The target is the endoribonuclease YbeY from Alphaproteobacteria: MSADRQSRSPRARSGVTIVVADPAWRRALPRPVGWVREVAQATLAAAGRMQDRLTVALADDQAVRVLNARYRGQDKPTNVLSFPSTDLAEGLGDIILARQTVLAEASRQGKPNAHHLAHLVAHGVLHLLGHDHARAGAAARMERLERRVLAGFAIPDPYRLPARTGWRAA

The starting binder was a nanobody (VHH): QVQLQESGGGLVQAGGSLRLSCKASGIILSRSITTWYRQAPGKERELVALIFNDRRDGTVDSVKGRFTISRDNVQNTVYLEMNNLKPEDTAVYYCNAVDYETNVEYWGQGTQVTVSS

Folding the sequences together gives this model.
């Protein structure tokens, strides 16, 4: 069927490592590892950084909570944490996602789990690259990059208000 | 074949200390997320501590300041140092590792920790 395309490649060696620390992610959407890798790679490409290395951990709320408490002083869950590396020779750093929080947010916002996960992955990668949204101008730039990456996957603008549907007639 | 072997459990008086070890073969713990879980009688298994490949780590609030997780890359072993032990720390302690390359999850068989008052 398919020829072996060679070689130096790439995907196995791209520098984006996805670890499933919480196996329940595999029940949350159909290809979590492949999906997250595609989004992370597209975000690196949009930033001109295809050669960089990073890790995304698909974890649960408790794992994220203990890291949030230890490294941010906030003993509470959050959807994603980004830990930039202090040694760039070892890569950009790590992104850790909290399954239950991410899924609850997707449900509350009325969007597919895959779309919300993609947004948070792109967001985390841009943080590892030094983007932030503490100031309005920086926030607008970061959000523009996020929208551009997500549009490449046909994902609607995550910063737009959710559309109402007629599904309320139960 | 991958194995995680816990050791270092036992009976200890309240206020005492133990050091649990999770020695791995067939995987490299510096390329894994390693987590200690525990399960007390009649309770669900709960996370106690975790450590990432870059040594970032955390512990749950109930053991904060008393338990420390660490990794020795030469011995391919993760440790849980447990100080100021309390009877409520009594449980079977399990080592869990998720390999970064394969995403396969491995569990040890557990080691009993019993803290007497």
């Amino acid at each position: 069927m398919s020829a072996d395309r060679q070689s130096r490649s790439p995907r196995a060696r791209s520098g984006v490592t996805i670890v499933v620390a919480d196996p329940a992610w595999r029940r949350a959407l159909p290809r979590p590892v492949g999906w997250v890798r595609e989004v992370a790679q597209a975000t690196l490409a949009a930033a001109g950084r295809m050669q960089d290395r990073l890790t995304v951990a698909l974890a649960d709320d408790q794992a994220v909570r203990v890291l949030n408490a230890r490294y941010r002083g906030q003993d509470k869950p959050t959807n994603v944490l980004s830990f930039p590396s202090t040694d760039l020779a070892e890569g950009l750093g790590d992104i850790i996602l909290a399954r239950q929080t991410v899924l609850a947010e997707a449900s509350r916002q009325g969007k597919p789990n895959a779309h919300h996960l993609a947004h948070l992955v792109a967001h985390g990668v841009l943080h590892l690259l030094g983007h932030d949204h503490a100031r309005a101008g920086a926030a607008a730039r970061m959000e523009r990059l996020e929208r551009r990456v997500l549009a490449g996957f046909a994902i609607p603008d995550p910063y737009r208000l959710p559309a109402r549907t007629g599904w309320r007639a139960a | 074949q991958v194995q995680l072997q816990e050791s270092g459990g036992g009976l200890v008086q309240a206020g005492g200390s133990l050091r649990l070890s999770c020695k791995a073969s067939g995987i490299i713990l510096s390329r894994s997320i390693t987590t200690w879980y525990r399960q007390a009688p009649g309770k669900e298994r709960e996370l106690v501590a975790l450590i990432f490949n870059d040594r970032r780590d955390g512990t749950v609030d109930s053991v904060k300041g008393r338990f420390t997780i660490s990794r020795d890359n030469v011995q391919n072993t993760v440790y849980l140092e447990m100080n100021n032990l309390k009877p409520e720390d009594t449980a079977v302690y399990y080592c869990n590792a998720v390999d970064y390359e394969t995403n396969v999850e491995y569990w040890g068989q557990g080691t009993q920790v019993t803290v007497s008052s």

The site spans a helical patch of YbeY (Q62, A63, V66, L67, R70, Y71) and several strands (T17 to V20, T55, A57, F83, D94, I96). Residues are numbered sequentially along each chain, not by an antibody scheme. All structures and binding effects here are model predictions, and experiments might show something different.

## Step 1: D57S+Y100D

The binder's D57, in CDR2, formed a salt bridge with target R70 and backbone hydrogen bonds to R70 and Y71. Its Y100, in CDR3, rested on target T17, V19 and T55. Predicted binding with D57S+Y100D worsened sharply, and the starting sequence remained the working design. No reliable complex emerged, and either replacement could have been responsible.

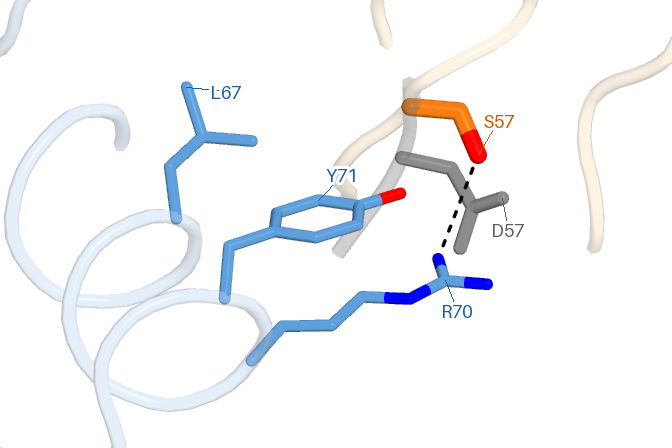
D57S beside target L67, R70 and Y71, with the old side chain gray, the new one orange and target residues blue. Throughout, dashed lines are the polar contacts of just the one model drawn; the text goes by what most predictions agree on, which may be fewer bonds.

## Step 2: L50V

In CDR2, L50 lay against target A63, V66 and L67. Following L50V, the target was predicted to be bound about as well as by the working design, which kept its leucine. Valine only grazed V66, suggesting that this patch tolerates a smaller hydrophobic side chain.

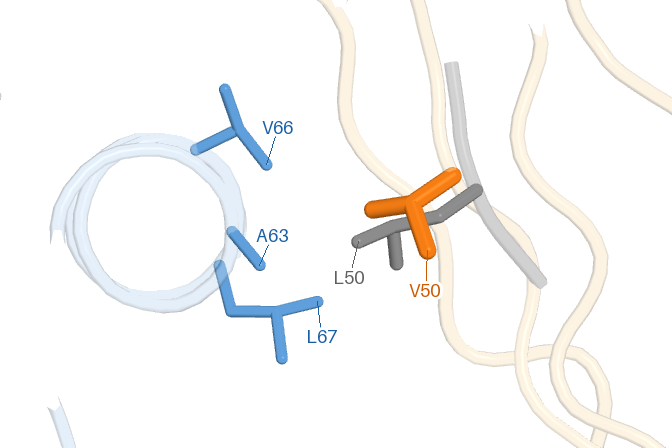
L50V with target A63, V66 and L67.

## Step 3: G58S

The binder's G58, also in CDR2, just brushed target V66 and L67. Swapping in G58S gave a weaker predicted binder. Serine packed against both residues and hydrogen bonded to the V66 backbone, but binder F52 traded target L67 and I96 for A57 and D94. Making room for a side chain may have disturbed better packing nearby.

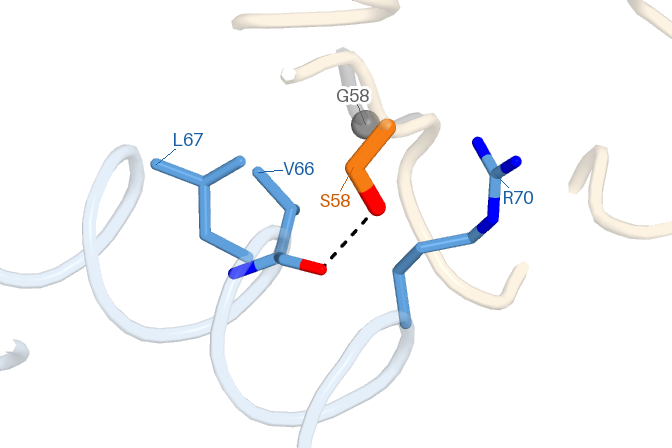
G58S near target V66, L67 and R70.

## Step 4: G58Y

The same glycine, at the edge of target V66 and L67, became tyrosine. With G58Y, the modelled binder held the target far less firmly and had no dependable placement. Taken with the serine result, this suggests little room at position 58.

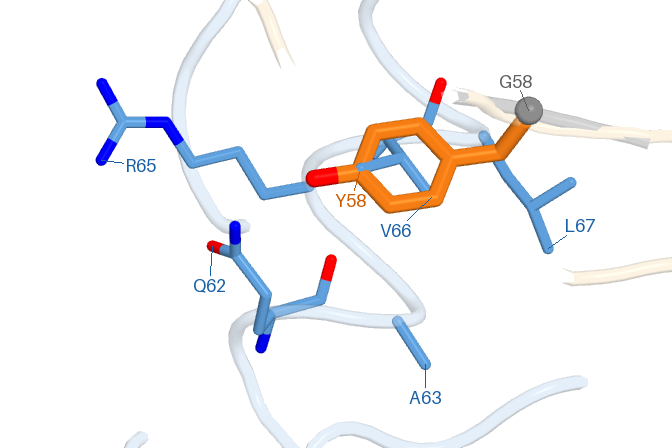
G58Y laid onto the earlier design's pose, with target Q62, A63, R65, V66 and L67.

## Step 5: L50H

Histidine replaced the binder leucine that touched target A63, V66 and L67. L50H pushed predicted binding steeply downward. Histidine still reached all three and added a hydrogen bond to the A63 backbone, so the contacts alone don't explain the drop. Burying a polar ring on a hydrophobic patch may have been costly.

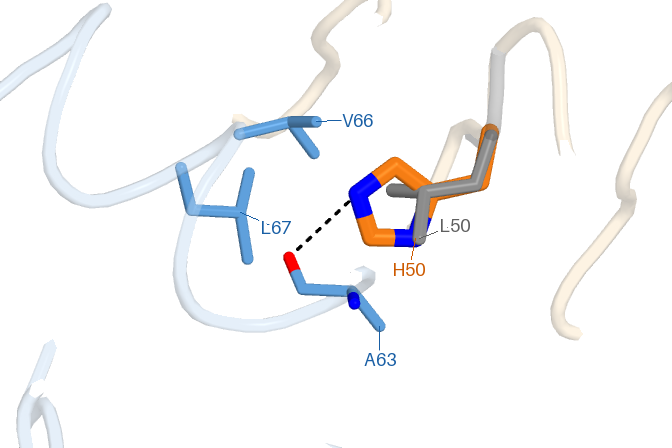
L50H against target A63, V66 and L67.

## Step 6: R56Y

In CDR2, R56 leaned on target Y71 and F83, hydrogen bonded to the P84 backbone and formed a salt bridge with D94. When R56Y was introduced, computed binding was essentially unchanged, and the replacement was not kept. Tyrosine retained the aromatic neighbors but neither polar link, so those links appeared dispensable.

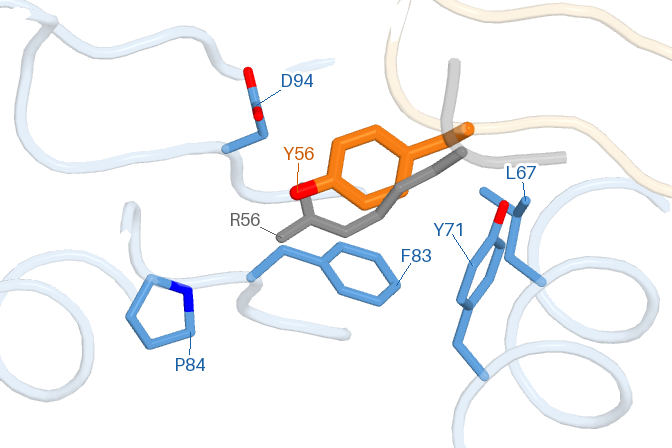
R56Y among target L67, Y71, F83, P84 and D94.

## Step 7: D57K+Y100H

This step changed binder D57, the partner of target R70 and Y71, and binder Y100, which covered target T17, V19 and T55. Modelled binding with D57K+Y100H worsened greatly. Lysine kept the backbone hydrogen bonds but lost the salt bridge, placing a positive charge near R70, while histidine reached only V19. Both changes plausibly hurt.

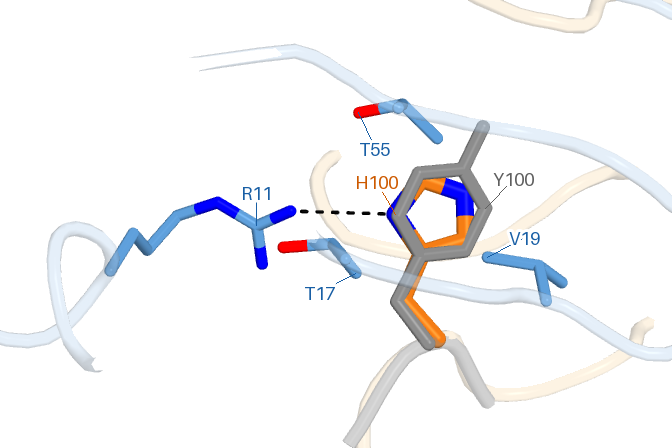
Y100H with target R11, T17, V19 and T55.

## Step 8: L50R+E105L

The binder's L50 sat on target A63, V66 and L67, while its E105, in CDR3, skimmed target P23. Following L50R+E105L, the target was expected to be bound far worse than by the working design. There was no trustworthy structure to inspect. A charge on the hydrophobic patch is a likely cause, though E105L may have contributed.

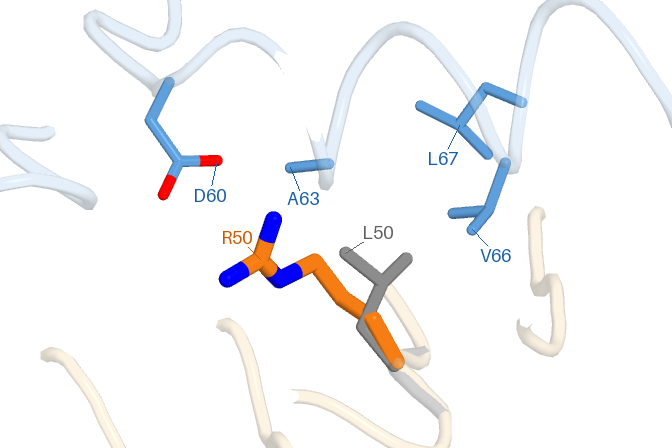
L50R laid onto the earlier design's pose, with target D60, A63, V66 and L67.

## Step 9: R56Y+N103Q

Binder R56 contacted target Y71, F83, P84 and D94. In CDR3, N103 packed against target V19 and V20 and hydrogen bonded to the I18 and V20 backbones. With R56Y+N103Q swapped in, the binder ended up weaker in the prediction. Glutamine kept those bonds and gained a backbone hydrogen bond to target R26, but lost the valine packing. Since R56Y alone was neutral, the longer side chain at 103 was the likelier cause.

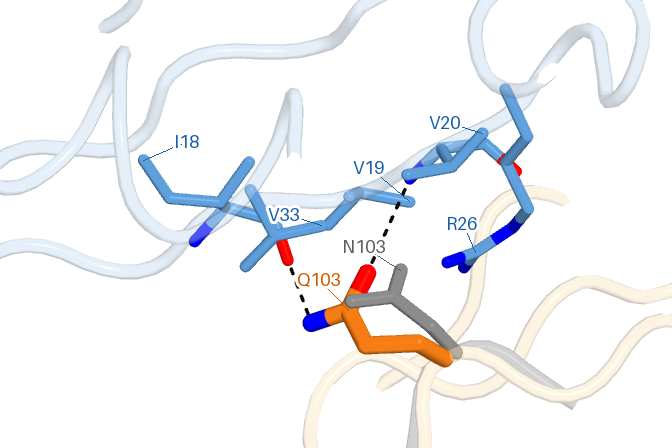
N103Q beside target I18, V19, V20, R26 and V33.

## Step 10: D57T

Threonine replaced the binder aspartate that bonded to target R70 and Y71. With D57T, the binder was predicted to hold the target much less firmly, and no convincing arrangement was found. This lone replacement suggests that the negative charge facing R70 mattered, consistent with steps 1 and 7.

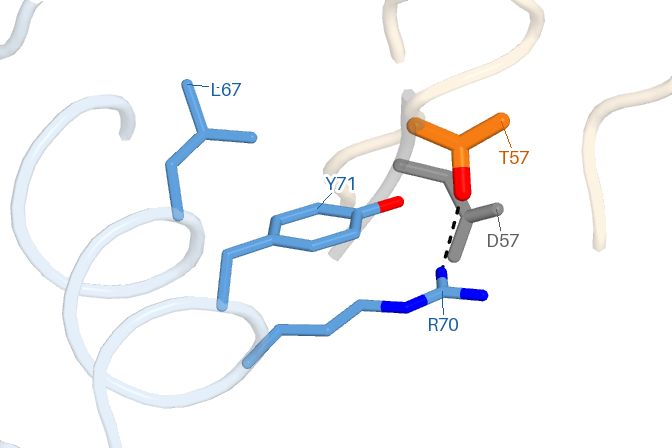
D57T near target L67, R70 and Y71.

## Step 11: V98R

In CDR3, V98 touched target V19. V98R pushed computed binding far downward, leaving no credible view of the new contacts. A long, charged side chain probably fit poorly where two small hydrophobic ones had met.

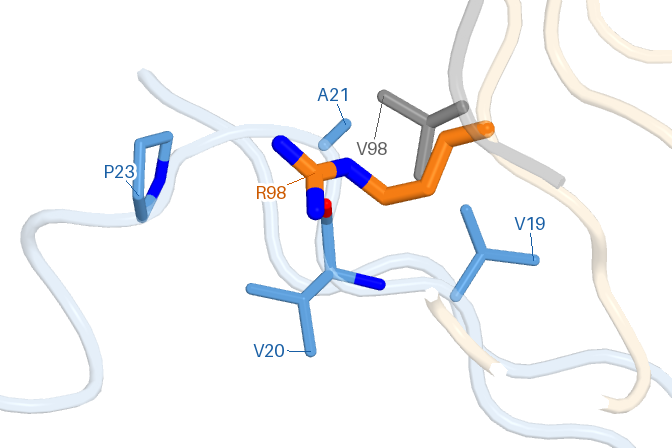
V98R with target V19, V20, A21 and P23.

## Step 12: R56I

Isoleucine replaced the binder arginine that engaged target Y71, F83, P84 and D94. When R56I was introduced, predicted binding improved, and this became the working design. Isoleucine nestled against target L67, F83 and D94. Binder N53 gained a hydrogen bond to target D94, binder R55 gained a backbone bond to target Y71, and binder D54 no longer sat near the like-charged D94. A compact hydrophobic side chain seemed to suit this spot, with neighbors supplying the polar contacts.

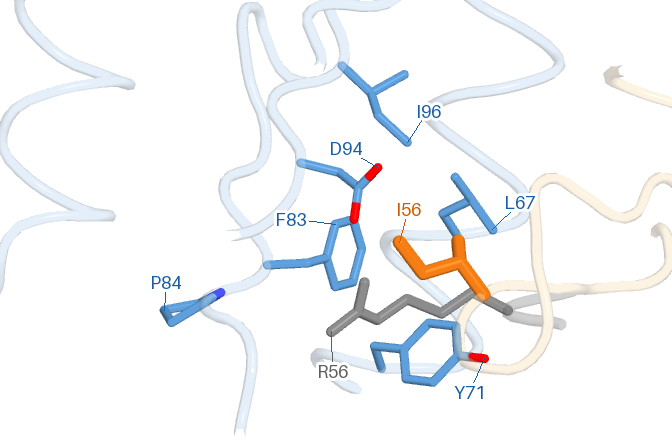
R56I among target L67, Y71, F83, P84, D94 and I96.

## Step 13: R31F+I56S

In CDR1, R31 had no lasting contact with the target, while the binder's new I56 touched target L67, F83 and D94. Predicted binding with R31F+I56S worsened markedly. F31 found no steady partner either, and serine kept only F83. Binder R55 also lost its links to target Y71, P84 and D94. The losses point toward I56S, although it was not tested alone.

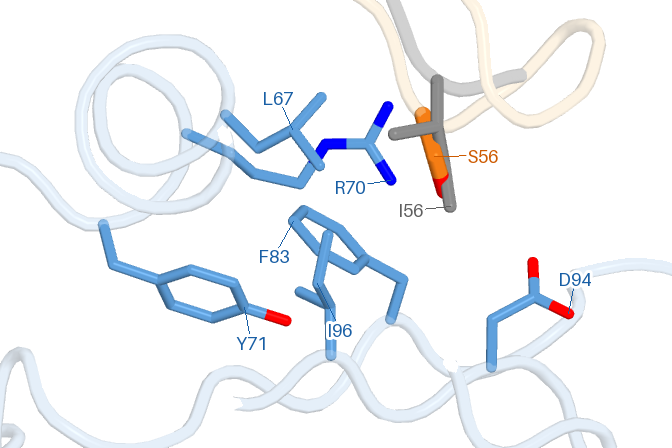
I56S with target L67, R70, Y71, F83, D94 and I96.

## Step 14: N103H

Binder N103 still bonded to the target's I18 and V20 backbones and rested on V19 and V20. Following N103H, the target was predicted to be bound worse than by the working design. Histidine made the same contacts, so they offer no explanation. As with glutamine, extra bulk may have been unwelcome.

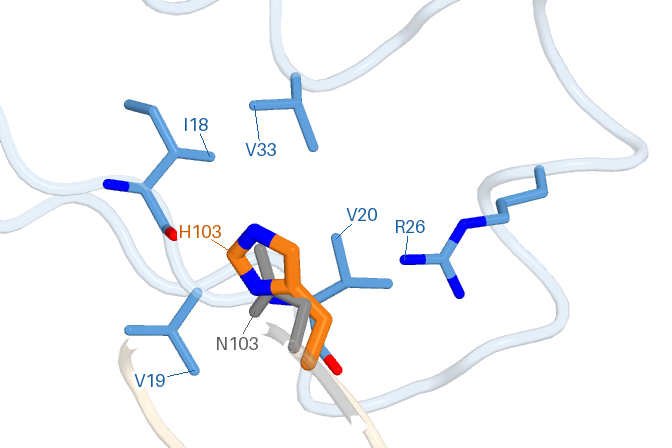
N103H beside target I18, V19, V20, R26 and V33.

## Step 15: N53G+N103S

In CDR2, N53 hydrogen bonded to target D94, while binder N103 lay along target I18 to V20. Swapping in N53G+N103S gave a stronger predicted binder, and both were kept. Glycine scarcely reached D94, and serine retained only the packing and backbone bond with V20. However, binder L47 and L50 gained contact with target V66, and binder I56 with target Y71. Smaller residues may have let the binder settle against the helix, but neither replacement can be credited alone.

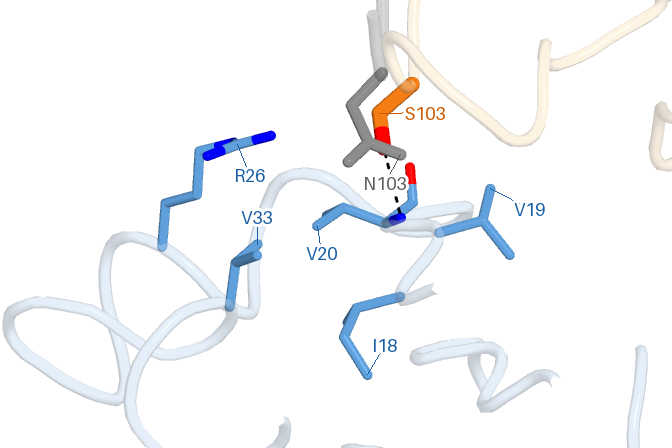
N103S with target I18, V19, V20, R26 and V33.

## What YbeY wants from a binder

The best design carried N53G+R56I+N103S and was predicted to bind far better than the start: QVQLQESGGGLVQAGGSLRLSCKASGIILSRSITTWYRQAPGKERELVALIFGDRIDGTVDSVKGRFTISRDNVQNTVYLEMNNLKPEDTAVYYCNAVDYETSVEYWGQGTQVTVSS

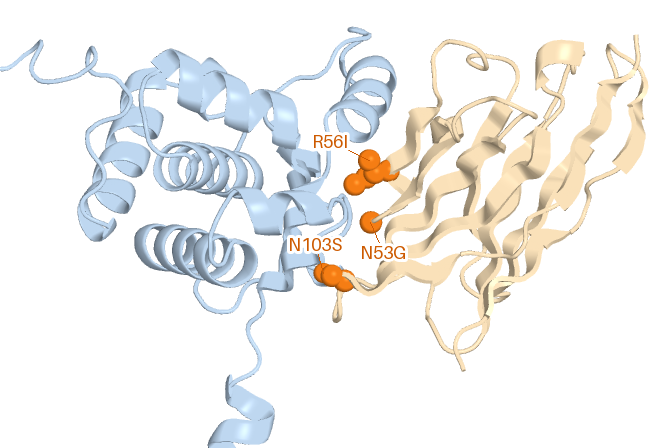
The final complex, with the target pale blue, the binder pale orange and side chains that differ from the start as orange spheres.

The predictions favor aliphatic side chains at two CDR2 positions: leucine or valine at binder 50, facing target A63, V66 and L67, and isoleucine at binder 56, against target Y71 and F83. Binder F52 adds packing alongside, though it was never varied. They also favor aspartate at binder 57, paired with target R70, and glycine at 58.

Along the target's V19 to A21 stretch, the predictions favor keeping binder V98 and Y100, with a small polar residue at 103. Serine there did best, in combination with glycine at 53. The changes to avoid are polar or charged residues at 50, arginine at 98, loss of the negative charge at 57, a side chain at 58, extra bulk at 103 and probably a small polar residue at 56.